# Mutating a nanobody against a DUF3768 domain-containing protein

The target, a DUF3768 domain-containing protein from Hyphomicrobiales: MVLSQSSDHQRKIAILNDAFRSTFLCGSVCVTAGVHLLGNGFVKAALLAVRDFDRFEDANDPYDEHDFGSLVVLERKLFWKIDYYDPSMTHGSEDPANGEITRRVLTVMLAEEY

The starting nanobody: QVQLQESGGGLVQPGGSLRLSCAASGSTISGRVVGWYRQAPGKQREPVAISLRDGTTKYAEPVKGRFTISRDNAQNKVYLQMNSLKPEDTAVYYCWLRLGMPFDQSWGQGTQVTVSS

The two are predicted to dock like this:
Amino acid sequence: MVLSQSSDHQRKIAILNDAFRSTFLCGSVCVTAGVHLLGNGFVKAALLAVRDFDRFEDANDPYDEHDFGSLVVLERKLFWKIDYYDPSMTHGSEDPANGEITRRVLTVMLAEEY
Amino acid sequence: QVQLQESGGGLVQPGGSLRLSCAASGSTISGRVVGWYRQAPGKQREPVAISLRDGTTKYAEPVKGRFTISRDNAQNKVYLQMNSLKPEDTAVYYCWLRLGMPFDQSWGQGTQVTVSS
Repeated sequence: MVLSQSSDHQRKIAILNDAFRSTFLCGSVCVTAGVHLLGNGFVKAALLAVRDFDRFEDANDPYDEHDFGSLVVLERKLFWKIDYYDPSMTHGSEDPANGEITRRVLTVMLAEEY
Repeated sequence: QVQLQESGGGLVQPGGSLRLSCAASGSTISGRVVGWYRQAPGKQREPVAISLRDGTTKYAEPVKGRFTISRDNAQNKVYLQMNSLKPEDTAVYYCWLRLGMPFDQSWGQGTQVTVSS
């Protein structure tokens, strides 16, 4: 069963997330210790693969926000996730569809770190 | 307040061994990712070894086969056994604990390891 249609609010969130993920602009990108340990070549490959990610499915994206994904890079299973903070980075954003009051953080991690 | 205190650093000849210890207080290490980073003079701090929540360990390529991370959840301690030390291992070594996503982490003050003739 396909999950219900996303709202206009959820589509706005997905557009902002896709723009951030595919450009690394207007947000912060970080990698976990596990990803960093695998070396600079792996980090570069992982970030490029995350930029090209487009396989959003109901099982891994039930709210159609495009804020999480799973992929394999050089035989390692990774997750990436976008989190939404207020401008002070102390609380969650009041409205992730509003980029002016939202600070996005994209994190790339090994699946076993999750 | 989480605090991490390293010990066991020092001066050692090439080929020698050291065991670093990290005592954690203010939070349990059980169920958490813990690890060791190092920072050589003029270089960025880099991860050396991590221990995942399920006990799986991962190592940076330059230290594989020579370094072993271990933990004692009951005593709230993390260890790094360093064997076959090389001058390139000279650095300040930091104990590290992940508290949450992705900015919530704690660091020790560091312990100096110097490998020199």

The target site includes a largely hydrophobic helical patch (Ala33, Gly34, Leu37, Leu38), a strand surface (Cys30, Tyr85, Val105, Thr107, Met109), and the acidic pair Glu112 and Glu113 beside Tyr114. The nanobody's framework and CDR2 meet the helical patch, CDR3 covers the strands, and both loops reach the acidic pair.

All structures and outcomes here come from a prediction model, not from measurement, and may not reflect real binding. Each trial mutates the baseline, the best nanobody so far. Numbering runs sequentially along each chain rather than following an antibody scheme.

## Trial 1: Ile50 to Val

Q: Ile50 in CDR2 rests against target Leu37. What happens to binding when it becomes Val?

A: Predicted binding deteriorates sharply, and no reliable pose emerges. Valine is just one carbon smaller, which suggests that this contact needs isoleucine's full reach.

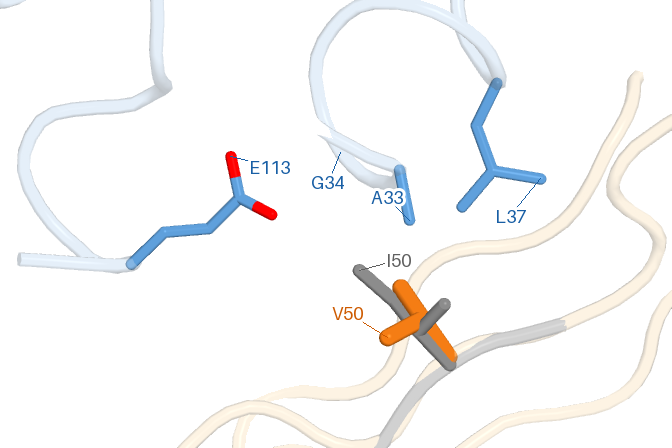
Ile50 to Val overlaid on the baseline pose, with the old side chain gray, the new one orange, and target residues including Ala33 and Leu37 blue. Each close-up shows one of several predicted models, with close polar atoms joined by dashes; the text counts only contacts that most of the models share.

## Trial 2: Ile50 to Ser, Phe103 to Leu

Q: Ile50 meets target Leu37, and CDR3's Phe103 meets target Val105. True or false: mutating them to Ser and Leu, respectively, changes binding very little.

A: False; predicted binding is far weaker, with no dependable pose. Small, polar serine seems ill suited to a hydrophobic patch, though either mutation could be responsible.

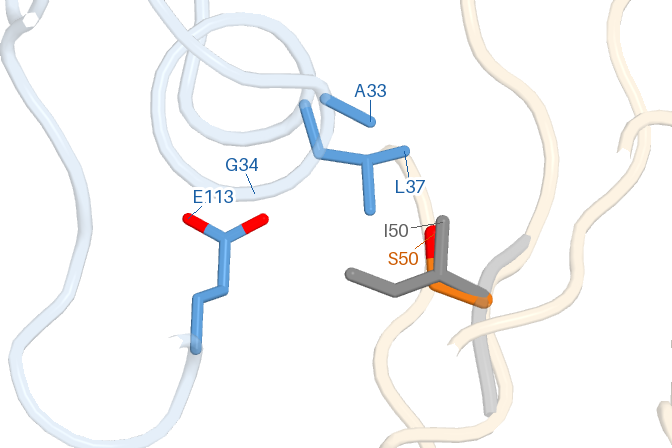
Ile50 to Ser overlaid on the baseline pose, near target Ala33 and Leu37.

## Trial 3: Arg53 to Val, Pro102 to Tyr

Q: CDR2's Arg53 hydrogen-bonds to the backbone of target Tyr114, and CDR3's Pro102 touches target Thr107. With Val and Tyr in their places, is binding tighter, looser or the same?

A: Looser, the model predicts, and the binder's placement is uncertain. Valine's side chain cannot hydrogen-bond, and losing proline may relax the loop.

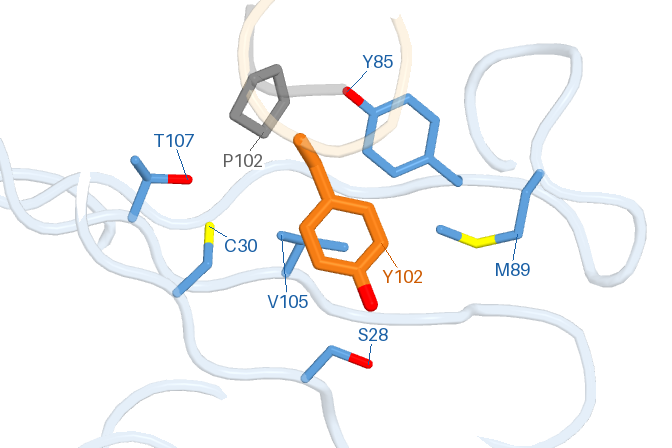
Pro102 to Tyr, with target Tyr85, Val105 and Thr107.

## Trial 4: Leu52 to Ile, Phe103 to Trp

Q: CDR2's Leu52 lies against target Glu112, and Phe103 against target Val105. If they become Ile and Trp, which way does binding move?

A: Steeply downward, the model suggests. No convincing complex forms, so crowding by the larger tryptophan or the differently branched isoleucine is only a guess.

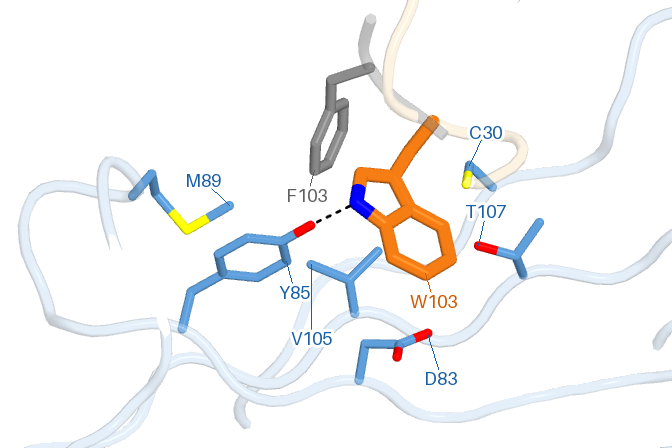
Phe103 to Trp, with target Cys30, Met89 and Val105.

## Trial 5: Leu52 to Pro

Q: Does changing only Leu52, which touches target Glu112, to Pro make a stronger binder?

A: No, it is predicted to be much weaker, without a trustworthy pose. Proline restricts the backbone and may distort CDR2.

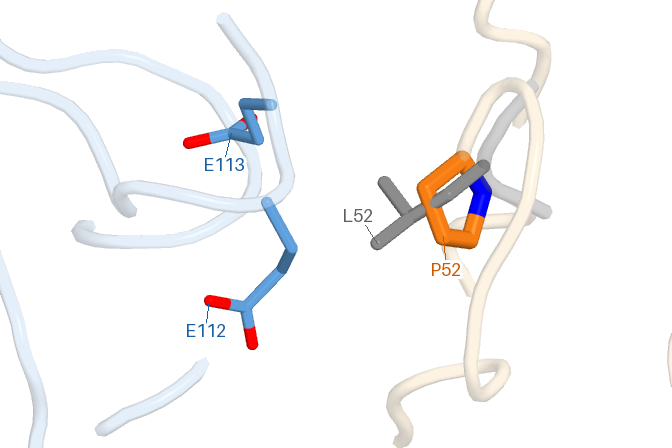
Leu52 to Pro overlaid on the baseline pose, beside target Glu112 and Glu113.

## Trial 6: Arg98 to Gln, Phe103 to Leu

Q: CDR3's Arg98 forms a salt bridge with target Glu113 and hydrogen-bonds to its backbone, while Phe103 touches target Val105. What happens when they become Gln and Leu?

A: Predicted binding falls a long way, and the pose is unresolved. Neutral glutamine cannot keep the salt bridge, but the lost aromatic ring may also matter.

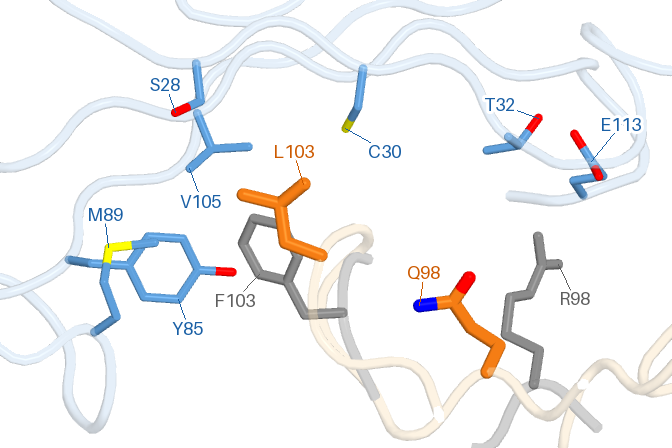
Arg98 to Gln and Phe103 to Leu, with target Val105 and Glu113.

## Trial 7: Ile50 to Tyr, Tyr59 to Val

Q: Ile50 presses on target Leu37, which CDR2's Tyr59 only grazes. True or false: Tyr at 50 with Val at 59 makes little difference.

A: False; modelled binding is far poorer, with no credible pose. Tyrosine may be too bulky at 50, although this pair cannot establish that.

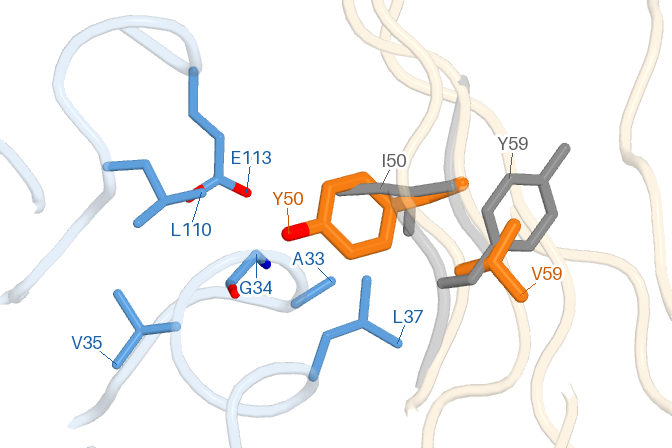
Ile50 to Tyr and Tyr59 to Val overlaid on the baseline pose, near target Ala33 and Leu37.

## Trial 8: Met101 to Phe, Phe103 to Leu

Q: In CDR3, Met101 touches target Met109, and Phe103 touches target Val105. What is the verdict on Phe at 101 with Leu at 103: tighter, looser or the same?

A: Tighter, by prediction, and both mutations enter the baseline. Phe101 contacts target Thr32, Met109 and Tyr114, while Leu103 only brushes target Met89. Between them, Pro102 gains target Tyr85 and Val105. Broader packing around 101 and 102 plausibly explains the gain, but neither mutation is tested alone.

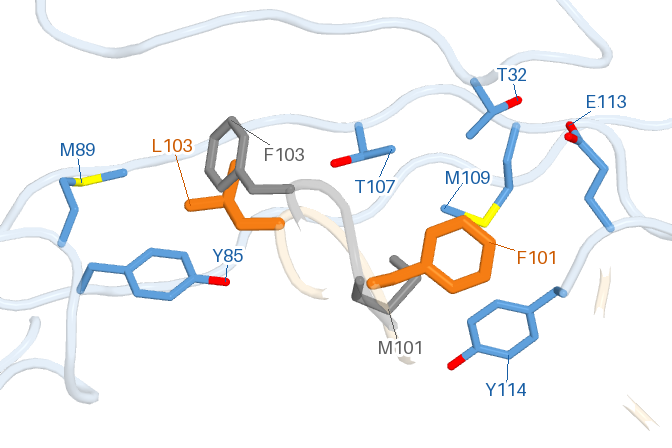
Met101 to Phe and Phe103 to Leu, with target Thr32, Met89, Met109 and Tyr114.

## Trial 9: Lys58 to Leu

Q: CDR2's Lys58 lies against target Leu110 and Glu112, forming a salt bridge with the latter, and sits near the positive target Arg76. If it becomes Leu, which way does binding move?

A: Upward, the model expects, and Leu58 is carried forward. It settles onto target Gly34 and Leu37. Binder Val33 and Arg53 gain packing against target Glu113 and Tyr114, respectively, while Arg98 loses its salt bridge and Pro102 leaves target Thr107. Hydrophobic contact and relief from charge repulsion apparently outweigh the lost salt bridges.

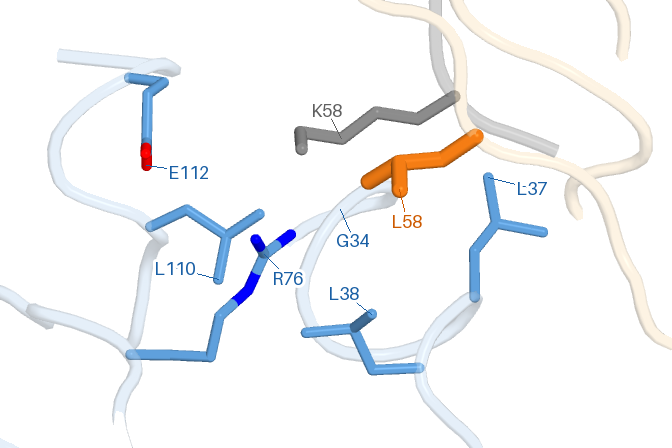
Lys58 to Leu, with target Gly34, Leu37, Arg76 and Glu112.

## Trial 10: Tyr59 to Trp, Phe101 to Tyr

Q: Tyr59 skims target Leu37, and Phe101 now contacts target Thr107, Met109, Glu113 and Tyr114. Is a variant with Trp59 and Tyr101 stronger?

A: No, it is predicted to be far weaker. Trp59 stays peripheral, and Tyr101 retains only target Met109 and Tyr114. The added hydroxyl may fit poorly, though Trp59 could share the blame.

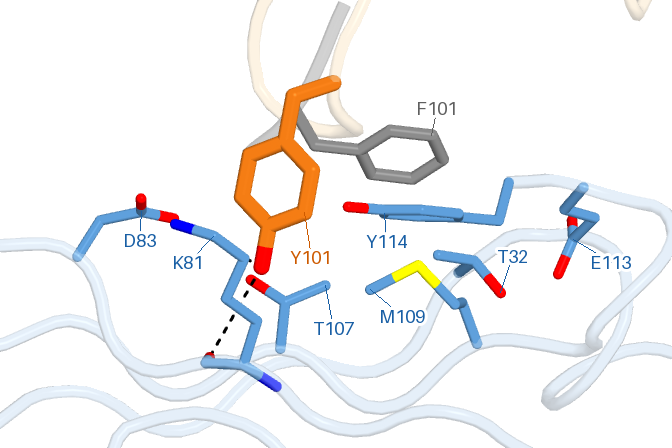
Phe101 to Tyr, with target Thr107, Met109, Glu113 and Tyr114.

## Trial 11: Leu52 to Phe, Leu58 to Ile

Q: Leu52 touches target Glu112, and Leu58 covers target Gly34 and Leu37. What happens when they become Phe and Ile?

A: Computed binding deteriorates greatly. Phe52 reaches target Leu110, Glu112 and Glu113, Ile58 shifts to target Leu37 and Leu38, and binder Trp96 loses target Ala33. The new shapes may nudge the binder out of register with the helix.

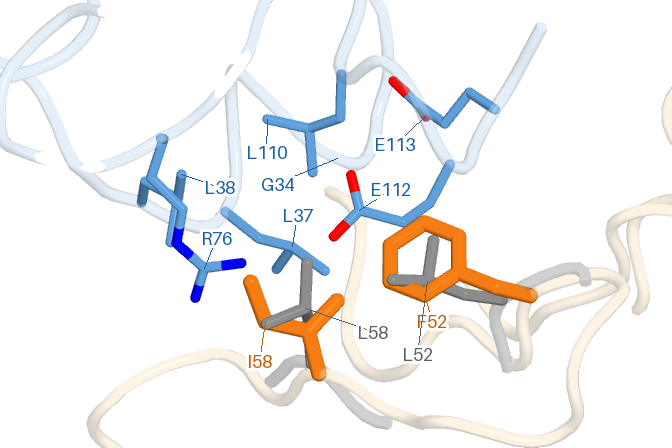
Leu52 to Phe and Leu58 to Ile, with target Leu37, Leu38 and Glu112.

## Trial 12: Ile50 to Arg

Q: Ile50 now sits on target Ala33 and Leu37. True or false: Arg here changes binding very little.

A: False; predicted binding drops steeply, leaving no reliable pose. Burying a long, charged side chain against this nonpolar patch is probably costly.

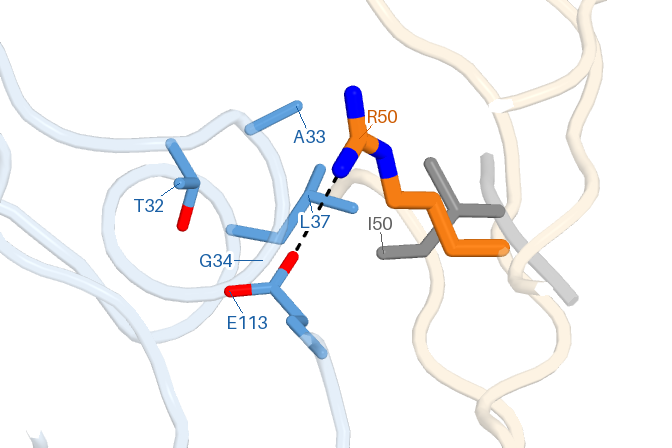
Ile50 to Arg, with target Ala33, Leu37 and Glu113.

## Trial 13: Ile50 to Leu, Leu58 to Gly

Q: Ile50 contacts target Ala33 and Leu37, and Leu58 contacts target Gly34 and Leu37. With Leu50 and Gly58, is binding tighter, looser or the same?

A: Much looser, in the model. Leu50 keeps the same partners, while Gly58 hardly reaches target Leu37. Lost packing at 58 is a likely cause, though the change at 50 may contribute.

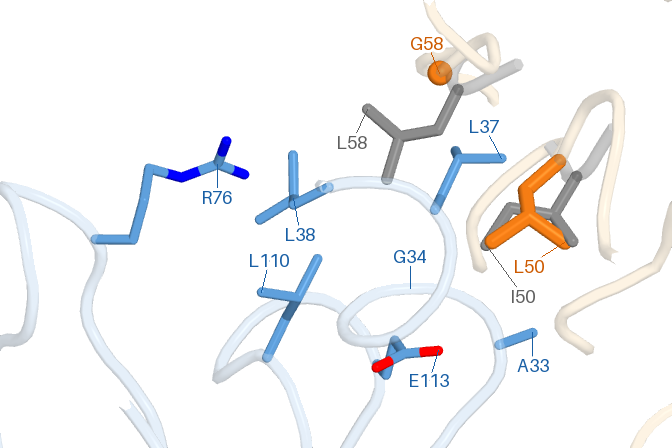
Ile50 to Leu and Leu58 to Gly, with target Ala33, Gly34 and Leu37.

## Trial 14: Val33 to Phe, Tyr59 to Thr

Q: CDR1's Val33 touches target Glu113, and Tyr59 grazes target Leu37. If they become Phe and Thr, where does binding go?

A: Downward, by prediction. Both keep their partners, but neighbours shift. Binder Arg98 hydrogen-bonds to the target Glu113 backbone, and Pro102 and Leu103 gain target Thr107 and Val105. Meanwhile, binder Arg53, Leu58 and Phe101 lose packing against target Tyr114, Gly34 and Glu113, respectively. These mixed changes do not clearly explain the decline.

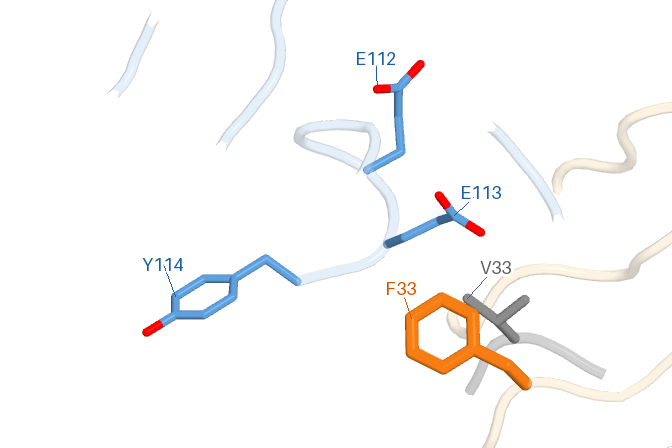
Val33 to Phe, with target Glu112, Glu113 and Tyr114.

## Trial 15: Tyr59 to Arg, Leu103 to Ile

Q: Tyr59 lightly touches target Leu37, as Leu103 does target Tyr85 and Met89. Is a variant with Arg59 and Ile103 stronger?

A: No, predicted binding is about equivalent, and the baseline stays. Arg59 remains marginal and Ile103 makes no consistent contact, so there is probably little packing gained or lost.

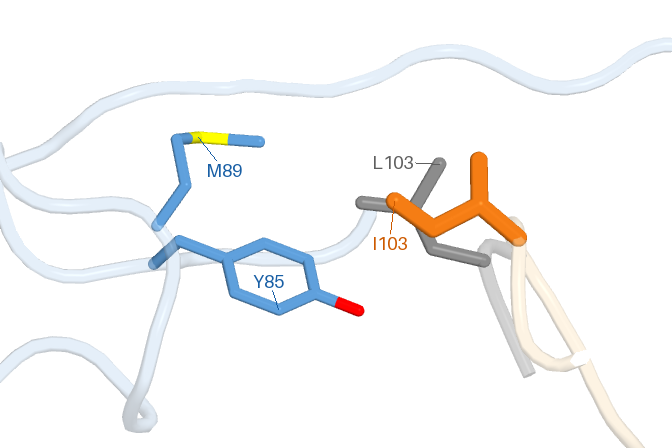
Leu103 to Ile, with target Tyr85 and Met89.

## Trial 16: Tyr59 to Ser, Leu103 to Phe

Q: Tyr59 still skims target Leu37, and Leu103 target Tyr85 and Met89. What happens when they become Ser and Phe?

A: Predicted binding improves, and both mutations are kept. The restored Phe103 nestles against target Cys30, Met89 and Val105, Ser59 only brushes target Leu37, and binder Leu58 gains target Leu38. The ring probably fills space that leucine cannot, although Ser59 may also help.

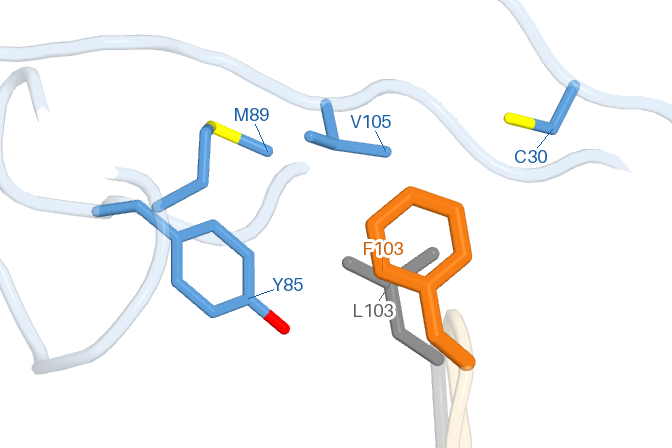
Leu103 to Phe, with target Cys30, Met89 and Val105.

## Trial 17: Arg53 to Asp, Trp96 to Tyr

Q: Arg53 lies along target Glu112, Glu113 and Tyr114, hydrogen-bonding to the backbone there, and CDR3's Trp96 touches target Ala33. True or false: Asp53 with Tyr96 changes binding very little.

A: False; predicted binding weakens. Neither new residue holds a lasting contact. The acidic pair may repel aspartate, and tyrosine may not fill tryptophan's space.

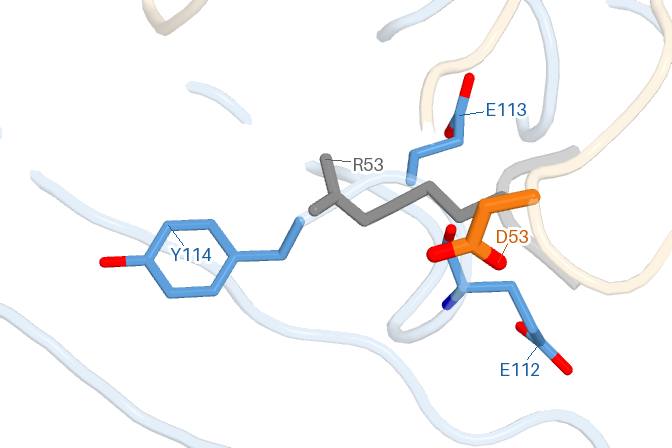
Arg53 to Asp, with target Glu112, Glu113 and Tyr114.

## The resulting design

The best design comes from trial 16: QVQLQESGGGLVQPGGSLRLSCAASGSTISGRVVGWYRQAPGKQREPVAISLRDGTTLSAEPVKGRFTISRDNAQNKVYLQMNSLKPEDTAVYYCWLRLGFPFDQSWGQGTQVTVSS

It carries Lys58 to Leu, Tyr59 to Ser and Met101 to Phe. It is predicted to bind far better than the starting nanobody, with a confidently modelled interface.

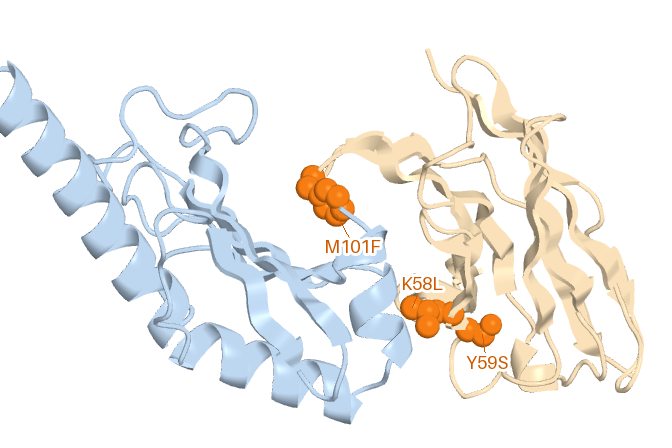
The final complex, with the target pale blue, the binder pale orange, and side chains that differ from the start as orange spheres.

## What this target wants from a binder

Against the target helix around Ala33 and Leu37, the predictions favor closely fitted aliphatic side chains: Ile at binder position 50 and Leu at 58, supported by Tyr37, Pro47 and Trp96. Over the strands they favor Phe at 101 and 103, flanking Pro102, although that evidence comes from paired mutations.

Beside the target's acidic pair, the favored binder keeps Val33, Leu52 and the positive, hydrogen-bonding Arg53. Its salt bridges from 58 and 98 appear expendable, and position 59 makes little contact.

The predictions argue most directly against shrinking or charging position 50 and placing proline at 52. Paired mutations also caution against glycine at 58, an acid at 53, tyrosine at 96, 101 or 102, and extra bulk at 33, 52 or 103.